Biochemist: The target is a DNA-binding transcriptional activator of the SARP family from Actinomycetes, possibly just one domain of it, and the binder is a nanobody.

The target sequence is: MDHAPDRLRFAVLGPVRAWRAGTELDLGTRQQRAVLVALLLRRGCPVSADELIDGVWGEEPPRTALGAVRTYVSRLRHLLEPAKVDRRSRTVLVSIGDGYALRTGRDATDLDLFERLLGQARTARMAGDLDVACRAVQQALRLWRGEPMVDIPGPFAAGRRLAMSERGRSAMELRIELDLAAGRYDEAGAELFALVAEYPLRERLTELLMVALYSAGRQAEALAAYTRTRRVLDDRLGIDPGPRLRDLHRRILTADCETLMTTVDGMVR

The starting nanobody is: EVQLVESGGGLVQTGDSLRLSCAASGSLFDGYSMAWFRQAPGKQRELVARVTSGGSTIYADFAKVRFTISRDTAKQTVYLQMSSLRPEDTAVYYCAVFQGFLSYWGQGTQVTVSS

Predicted complex (target, then binder):
């Protein structure tokens, strides 16, 4: 990407923020920011006024919703277009039919950069460059500044927040997988004890903890970790562990050690 | 970049009390949690206590009665009050912060409990 002084950058992996040429922009109210993210995350595809209304208010929009959307779009356009640009020169927030599109450059969002860094990490892992892969995932995770689009109202932001948070958790799991592949069982194990306590329904973390413990010669504790997660799944959801976690438990019980690292390598997909 | 500095460790006798402190420097967002871990020689690092982002506390079984974790959010500081110390509490005690999908760890402070 170039270094143009008017280059826009956006953050959505936390509080919603924007900059032009390094200077932060005042994006206004939470509802105005909700309109911004609905346009931004559609990656240049047109979004109708009705879609924006649904994204911000859902089932019960105010009767003034259309006017509010038009006002928010007008304010965002003023902020995002280069200064002193006439109507014919608008290139960022454009009107298309009865809707709008937000056009940004490559890697304009922290989300875009996050996904590209994950791609780099997977490529490095495939090449056997575990330290490079670890650094790329750590760089990707450092882009997160908290809950995605925190305090942004409406069902669009809520739904996207859930999907983005899942991507972040998957990247965290990849980082830990890379630590285990590099033999860093002690540090990974300590972190995994804390993570399983925070995300007790996330079976992948229990899988990784069991691998770390077993690899450190602590197979009784690995089996105990399975039992604790089985109880939480049953108590909260009324379900049994999934097939991947059950298979890992069986392999540890039968001392089928040669497949454990293959199980770690295959779990990212 | 976040740095964690532990203090308050030292040599004490069985039955003594000790208060560990850990201050985080650098920018932290709302919604972080802080914890104390310990690692005895030749053993793996284990959770001692944790204060979640919502303010709830979680303790390991050995710590539930004798140890108290607390946090000063304004100072980005976590404390561990340890009482009725035993020789088996001898370990390096580590402070940790969990924020987003990353963890930050201190260098540790040595606690030694003589018989």
């Amino acid at each position: 990407m170039d270094h143009a002084p008017d280059r826009l950058r956006f953050a959505v992996l936390g509080p919603v923020r924007a900059w032009r040429a390094g200077t932060e922009l005042d994006l206004g109210t939470r509802q105005q920011r909700a309109v911004l993210v609905a346009l931004l995350l559609r990656r240049g595809c047109p979004v109708s006024a009705d879609e924006l209304i649904d994204g911000v208010w859902g089932e019960e929009p105010p009767r003034t919703a259309l006017g509010a959307v038009r006002t928010y779009v007008s304010r965002l356009r003023h902020l995002l277009e280069p200064a002193k640009v006439d109507r014919r020169s608008r290139t960022v927030l454009v009107s298309i039919g009865d809707g709008y599109a937000l056009r940004t450059g490559r890697d304009a969002t922290d989300l875009d950069l996050f996904e590209r860094l994950l791609g780099q990490a997977r490529t490095a892992r495939m090449a056997g460059d575990l330290d490079v892969a670890c650094r790329a995932v750590q760089q990707a995770l450092r882009l997160w500044r908290g809950e995605p689009m925190v305090d942004i109202p409406g069902p669009f932001a809520a739904g996207r927040r859930l999907a983005m948070s899942e991507r972040g958790r998957s990247a965290m799991e990849l980082r830990i997988e890379l630590d285990l592949a590099a033999g860093r069982y002690d540090e990974a194990g300590a972190e995994l004890f804390a993570l399983v306590a925070e995300y007790p329904l996330r079976e992948r973390l229990t899988e990784l903890l069991m691998v770390a413990l077993y690899s450190a010669g602590r197979q009784a504790e690995a089996l105990a970790a399975y039992t604790r997660t089985r109880r939480v799944l049953d108590d909260r959801l009324g379900i049994d562990p999934g097939p991947r976690l059950r298979d890992l438990h069986r392999r540890i019980l039968t001392a089928d050690c040669e497949t454990l690292m293959t199980t770690v390598d295959g779990m990212v997909r | 970049e976040v740095q964690l500095v532990e203090s308050g460790g030292g040599l004490v006798q069985t039955g003594d009390s000790l208060r560990l402190s850990c201050a985080a420097s650098g920018s932290l967002f709302d919604g972080y949690s802080m914890a104390w871990f310990r690692q005895a020689p030749g053993k793996q690092r284990e959770l001692v206590a944790r204060v979640t982002s919502g303010g709830s506390t979680i303790y390991a079984d050995f710590a539930k009665v004798r140890f108290t974790i607390s946090r000063d959010t304004a100072k980005q500081t976590v404390y561990l009050q340890m009482s009725s110390l035993r020789p088996e509490d001898t370990a390096v005690y580590y402070c940790a912060v969990f924020q987003g999908f990353l963890s930050y760890w201190g260098q540790g402070t040595q606690v030694t409990v003589s018989s």

What does the site look like, numbering each chain sequentially rather than by an antibody scheme?

Structural biologist: It is mostly helical. On one side are target residues L141, G168, R169 and M172, beside a loop running from W144 to E147. On the other is a helical stretch from A190 to E198, where small alanines lie among glutamates. All the structures and binding effects here come from computation, with nothing measured.

Biochemist: How does the starting nanobody sit there?

Structural biologist: In its CDR3, F101 lies against target L141, W144, G168, R169 and M172, L102 meets L141 and R142, F98 covers A194, and S103 hydrogen bonds to E191. F29 in CDR1 rests on target W144 and R145, while R50 in CDR2 forms a salt bridge with E198. Framework residues F37 and R45 touch target A194 and A190, respectively. Each trial is compared with the parent, meaning the best design so far.

Biochemist: The first trial pairs F29Y with R50N. Should they go into an affinity-maturation round?

Structural biologist: They are optional; predicted binding seems unaffected, and the parent stays. The pose shifts, with Y29 now against target G146 and E147. N50 gives up the E198 salt bridge and touches A194. The binder's CDR3 loses contact with L141 and R142, while its F37, Q44 and T52 pick up A190, D186 and A197. The gains may simply offset the losses.

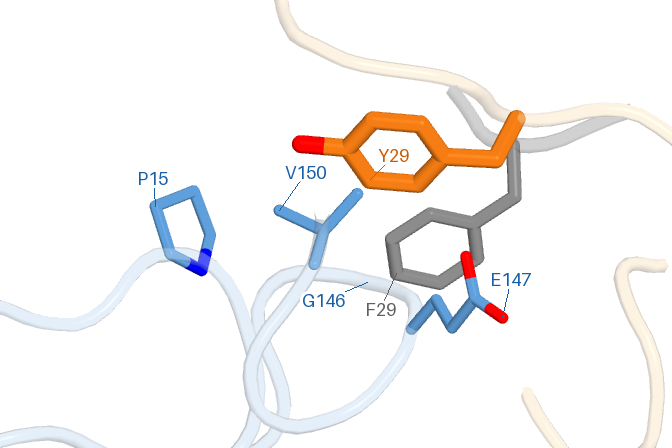
F29Y near target G146 and E147, with the old binder laid onto the new pose; in the close-ups the old side chain is gray, the new one orange and target residues blue. These views use one predicted model apiece and draw its polar contacts as dashes; some don't hold up in repeat predictions, and the text doesn't count them.

Biochemist: How does binding shift, if at all, with F29Q, F101N and S103N?

Structural biologist: It is predicted to shift downward, so none is kept. No reliable pose emerges, which leaves the new contacts unknown. Small, polar asparagine seems a poor substitute for a ring lying among target L141, W144 and M172, but the changes at 29 and 103 could also contribute.

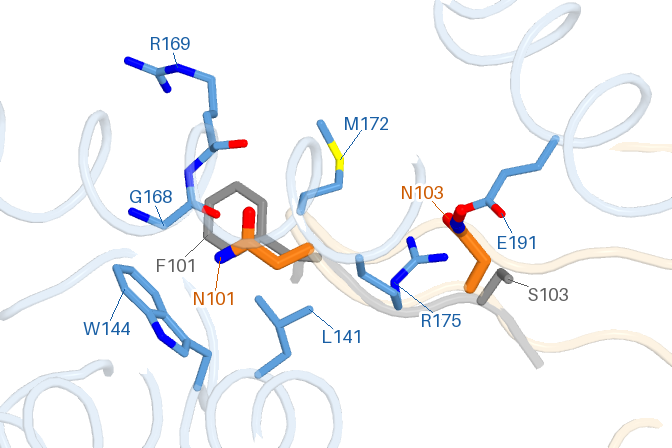
F101N and S103N, with target L141, W144, M172 and E191.

Biochemist: Do F29Y and F98E make the binder stickier?

Structural biologist: No, less sticky in the prediction, and the parent stands. The model cannot place this variant with confidence. F98 covers target A194, with E191 and E198 nearby on the same helix, so a glutamate would plausibly both remove nonpolar cover and meet like charges.

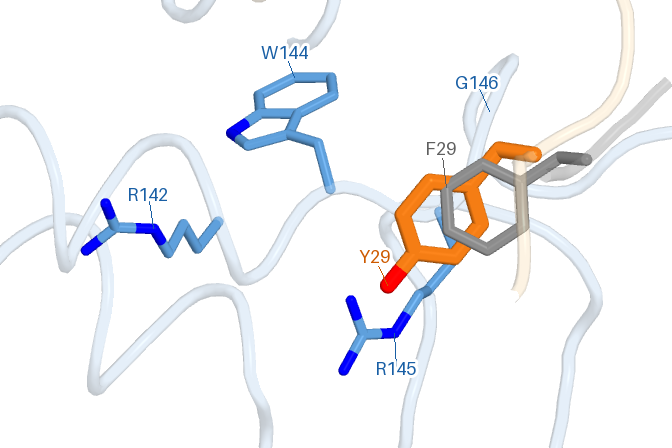
F29Y near target W144 and R145, with the variant laid onto the earlier design's pose.

Biochemist: Is F29E with S103K deleterious to binding?

Structural biologist: Yes, computed to be deleterious, and both are dropped. On paper the charges look complementary, with E29 near target R145 and K103 near E191, yet no dependable pose results. Losing the ring against W144 or the short serine's hydrogen bond might matter; this trial cannot separate them.

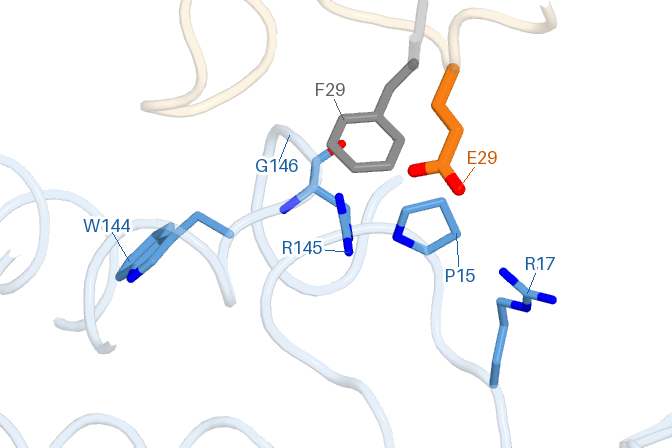
F29E, with target W144, R145 and G146.

Biochemist: Should F29Y and F98Y go forward together?

Structural biologist: No; they are predicted to undermine binding, and the pose becomes uncertain. Each adds only a hydroxyl. F29Y is tolerated alongside R50N, which points tentatively to position 98, where a polar tip may fit badly near target A194.

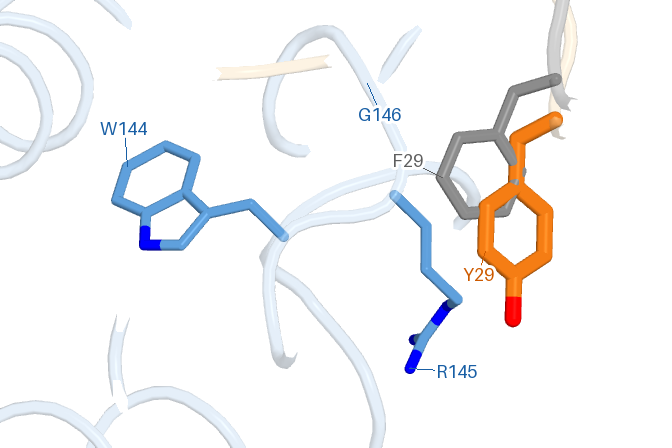
F29Y, with target W144, R145 and G146.

Biochemist: Which way does binding move with R50F and F101Y?

Structural biologist: Upward in the prediction, and this becomes the parent. F50 trades the salt bridge for contact with target A194 and A197, whose small side chains leave a surface that a ring can cover. Target E198 now hydrogen bonds to the binder's S53. Y101 keeps the old ring's contacts, adds a hydrogen bond to the backbone of target S165, and bonds to R175 through its own backbone. Elsewhere, the binder's F37 gains A190 and F98 gains E191, while F29 leaves W144. Both mutations look useful, but neither is tested alone.

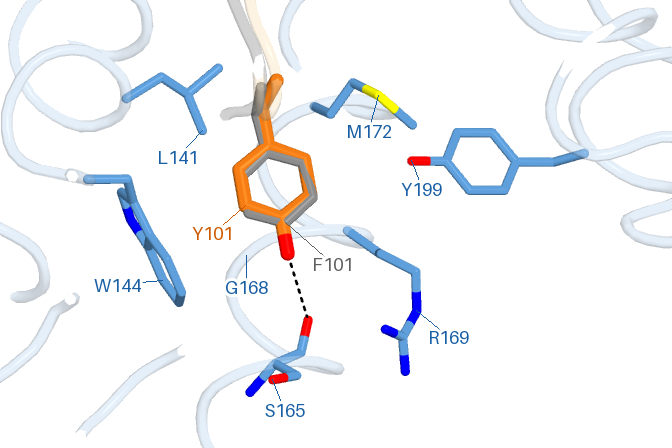
F101Y, with target L141, W144, S165, R169 and M172.

Biochemist: Do I58E and G100N make it stickier?

Structural biologist: Yes, much stickier by the model, and both join the parent. In CDR3, G100 has no steady contact, whereas N100 lies against target W144 and hydrogen bonds to the backbone of W144 and G146. A short amide is well suited to an exposed loop backbone. In CDR2, I58 rests on target A197, but E58 only grazes it. The binder's F50 also gains contact with E198. The contacts suggest N100 as the main contributor, though the pair is never separated.

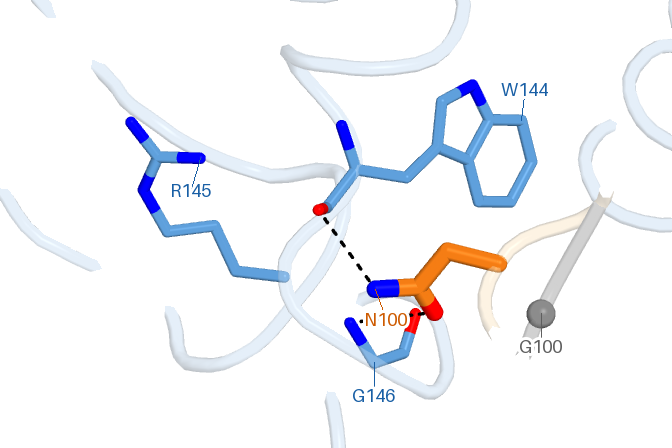
G100N, with target W144, R145 and G146.

Biochemist: Are S53Y and Y101L deleterious?

Structural biologist: Yes, severely so in the prediction, with no trustworthy pose, and neither is kept. The parent's S53 holds target E198 through both side chain and backbone, an arrangement a bulky tyrosine might disrupt. Leucine at 101 lacks both the broad ring and the hydroxyl that could reach target S165. Either loss could be responsible.

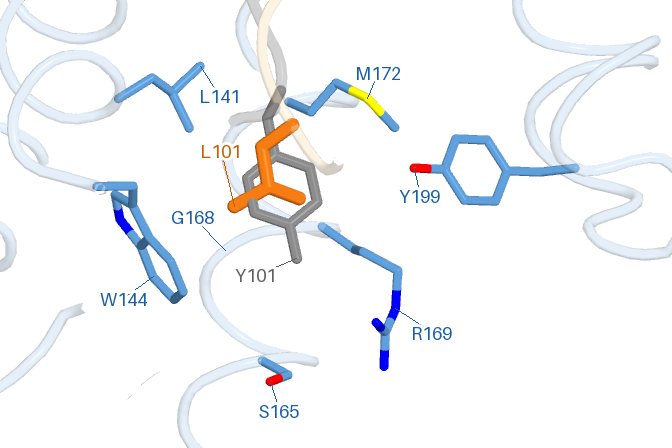
Y101L, with target L141, W144, S165 and M172.

Biochemist: Do F29Q and L102F belong in the maturation round?

Structural biologist: No; they are expected to undermine binding badly. The pose shifts, and Q29 hydrogen bonds to target E147 in place of the ring's contacts with R145 and G146. F102 leaves R142 and lies against L141, W144, G168 and M172, the surface Y101 uses in the parent. Despite some new contacts, the binder's Q44 loses target R218 and its R45 loses A190. Perhaps a second ring competes for that surface and pulls the binder out of register.

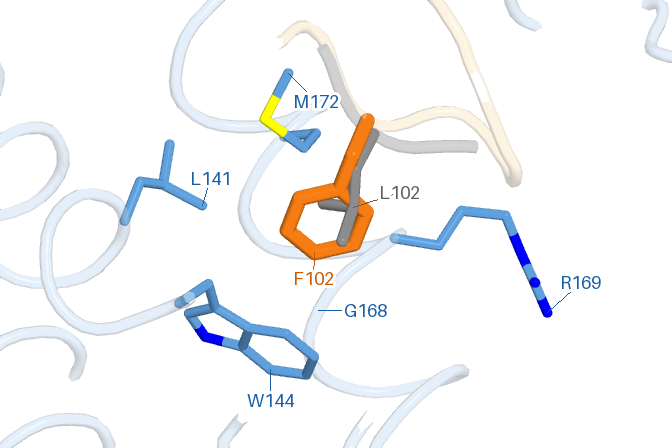
L102F near target L141, W144, G168 and M172, with the old binder laid onto the new pose.

Biochemist: How does binding shift with F29W and F98Y?

Structural biologist: Sharply downward, as computed, so the parent is unchanged. W29 keeps target R145 and G146 and adds a hydrogen bond to the R145 backbone. Y98 touches E191 and A194 just as F98 does. The visible loss is the bond from the binder's N100 to the G146 backbone, which the larger W29 may disturb. The contacts hardly explain so big a drop, though F98Y also appears in an earlier setback.

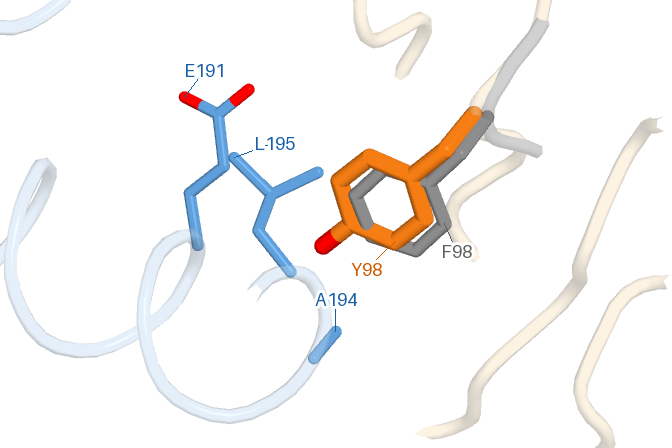
F98Y, with target E191, A194 and L195.

Biochemist: Is the binder stickier with F29N, T52S and L102M?

Structural biologist: Yes, it is predicted to be stickier, and all three are carried forward. N29 keeps target G146 but releases R145. In CDR2, S52 only brushes E198, as threonine does. M102 retains L141 and exchanges R142 for Q138, and its flexible, unbranched chain may settle more easily along that helix. These modest changes do not reveal which mutation helps.

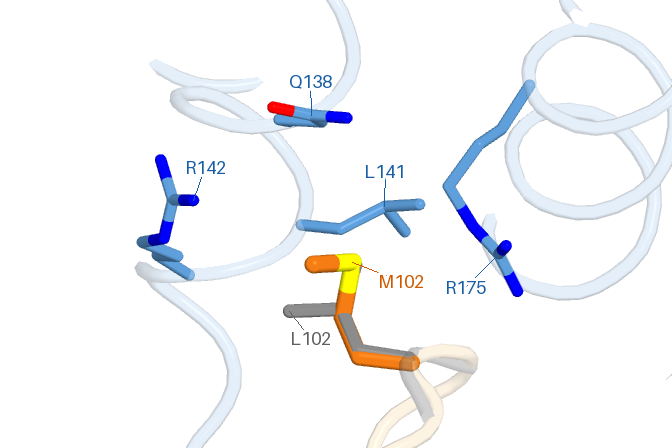
L102M, with target Q138, L141 and R142.

Biochemist: Is Y101R with S103R deleterious?

Structural biologist: Yes, strongly deleterious in the model, which finds no convincing pose, and we keep the parent. Arginine at 101 would replace a well-seated ring with a positive charge near target R169 and R175. At 103 it could in principle pair with E191, but may be too long for the serine's place.

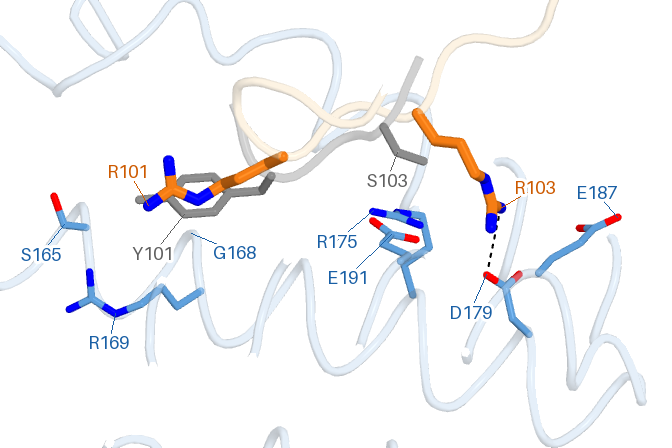
Y101R and S103R, with target S165, R169, R175 and E191.

Biochemist: Should N29D and F98L go into the round?

Structural biologist: Optional; computed binding is about the same, so they are not adopted. D29 moves from target G146 to a salt bridge with R145. L98 keeps A194 and exchanges E191 for L195. Position 98 apparently can do without a ring if it stays nonpolar, although the new salt bridge could be masking a cost.

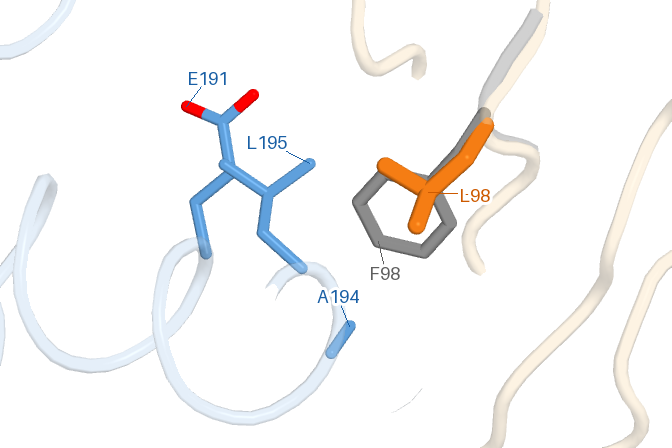
F98L, with target E191, A194 and L195.

Biochemist: What happens to binding with S53P, N100S and M102F?

Structural biologist: It is predicted to fall steeply, with no settled pose, and all are discarded. Proline has neither the hydroxyl nor the backbone NH that S53 can offer target E198. Serine may be too short to bridge the backbone of W144 and G146 as N100 does. Phenylalanine again puts a ring beside the binder's Y101. Any of these could do harm.

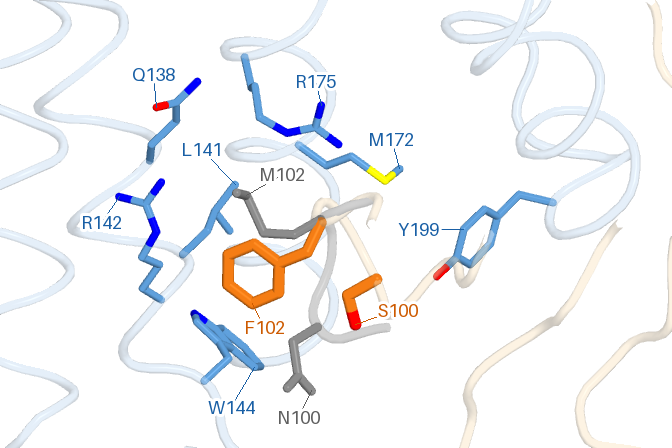
N100S and M102F near target Q138, L141 and W144, with the variant laid onto the earlier design's pose.

Biochemist: Do N29D and F98E make it stickier?

Structural biologist: No, far less sticky in the prediction, and no pose is credible. N29D with leucine at 98 is neutral, so this comparison singles out the glutamate. The likely reason is a negative charge placed over target A194, close to E191 and E198, where F98 offers a nonpolar face.

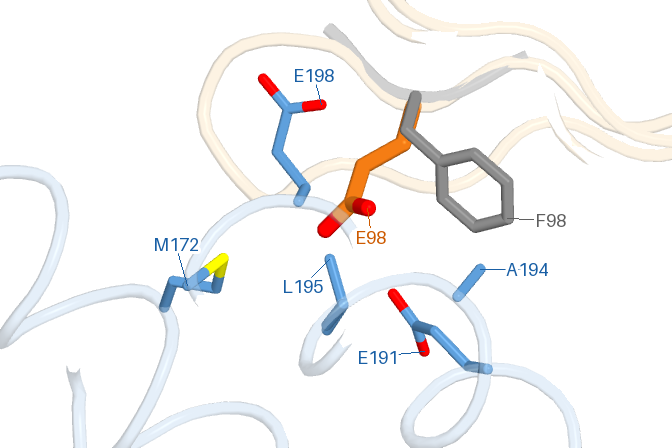
F98E near target E191, A194 and E198, with the variant laid onto the earlier design's pose.

Biochemist: Which design comes out best overall?

Structural biologist: The one carrying F29N, R50F, T52S, I58E, G100N, F101Y and L102M. Its predicted binding is far better than the starting design's, and its interface is modelled with confidence.

Its sequence is: EVQLVESGGGLVQTGDSLRLSCAASGSLNDGYSMAWFRQAPGKQRELVAFVSSGGSTEYADFAKVRFTISRDTAKQTVYLQMSSLRPEDTAVYYCAVFQNYMSYWGQGTQVTVSS

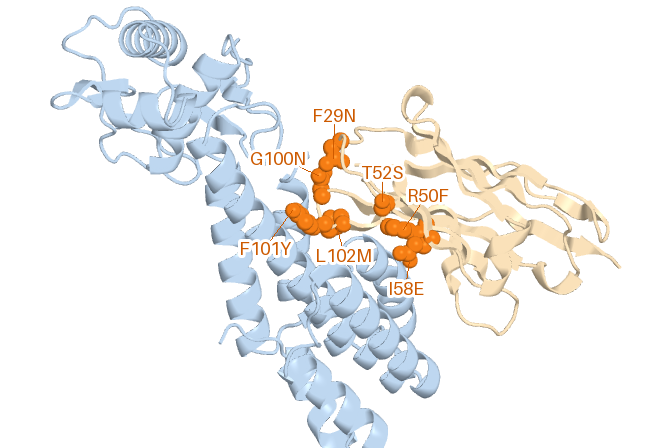
The whole final complex, with the target pale blue, the binder pale orange and side chains that differ from the start as orange spheres.

Biochemist: So what does this target want from a binder?

Structural biologist: The predictions favor a CDR3 with tyrosine at 101 against target L141, W144, G168, R169 and M172, and asparagine at 100 bonding to the loop backbone. They favor methionine or leucine at 102 and a small serine at 103 for target E191. The alanine-rich helix suits nonpolar cover from binder positions 50 and 98, with serine at 53 holding target E198 and framework F37, R45 and L47 supporting the fit around A190 and F193. Position 29 is more permissive and needs no ring.

The clearest thing to avoid is glutamate at 98. With less certainty, because the mutations come in groups, the predictions also disfavor tyrosine at 98, losing the ring at 101, phenylalanine at 102, long basic side chains at 103, and tyrosine or proline at 53.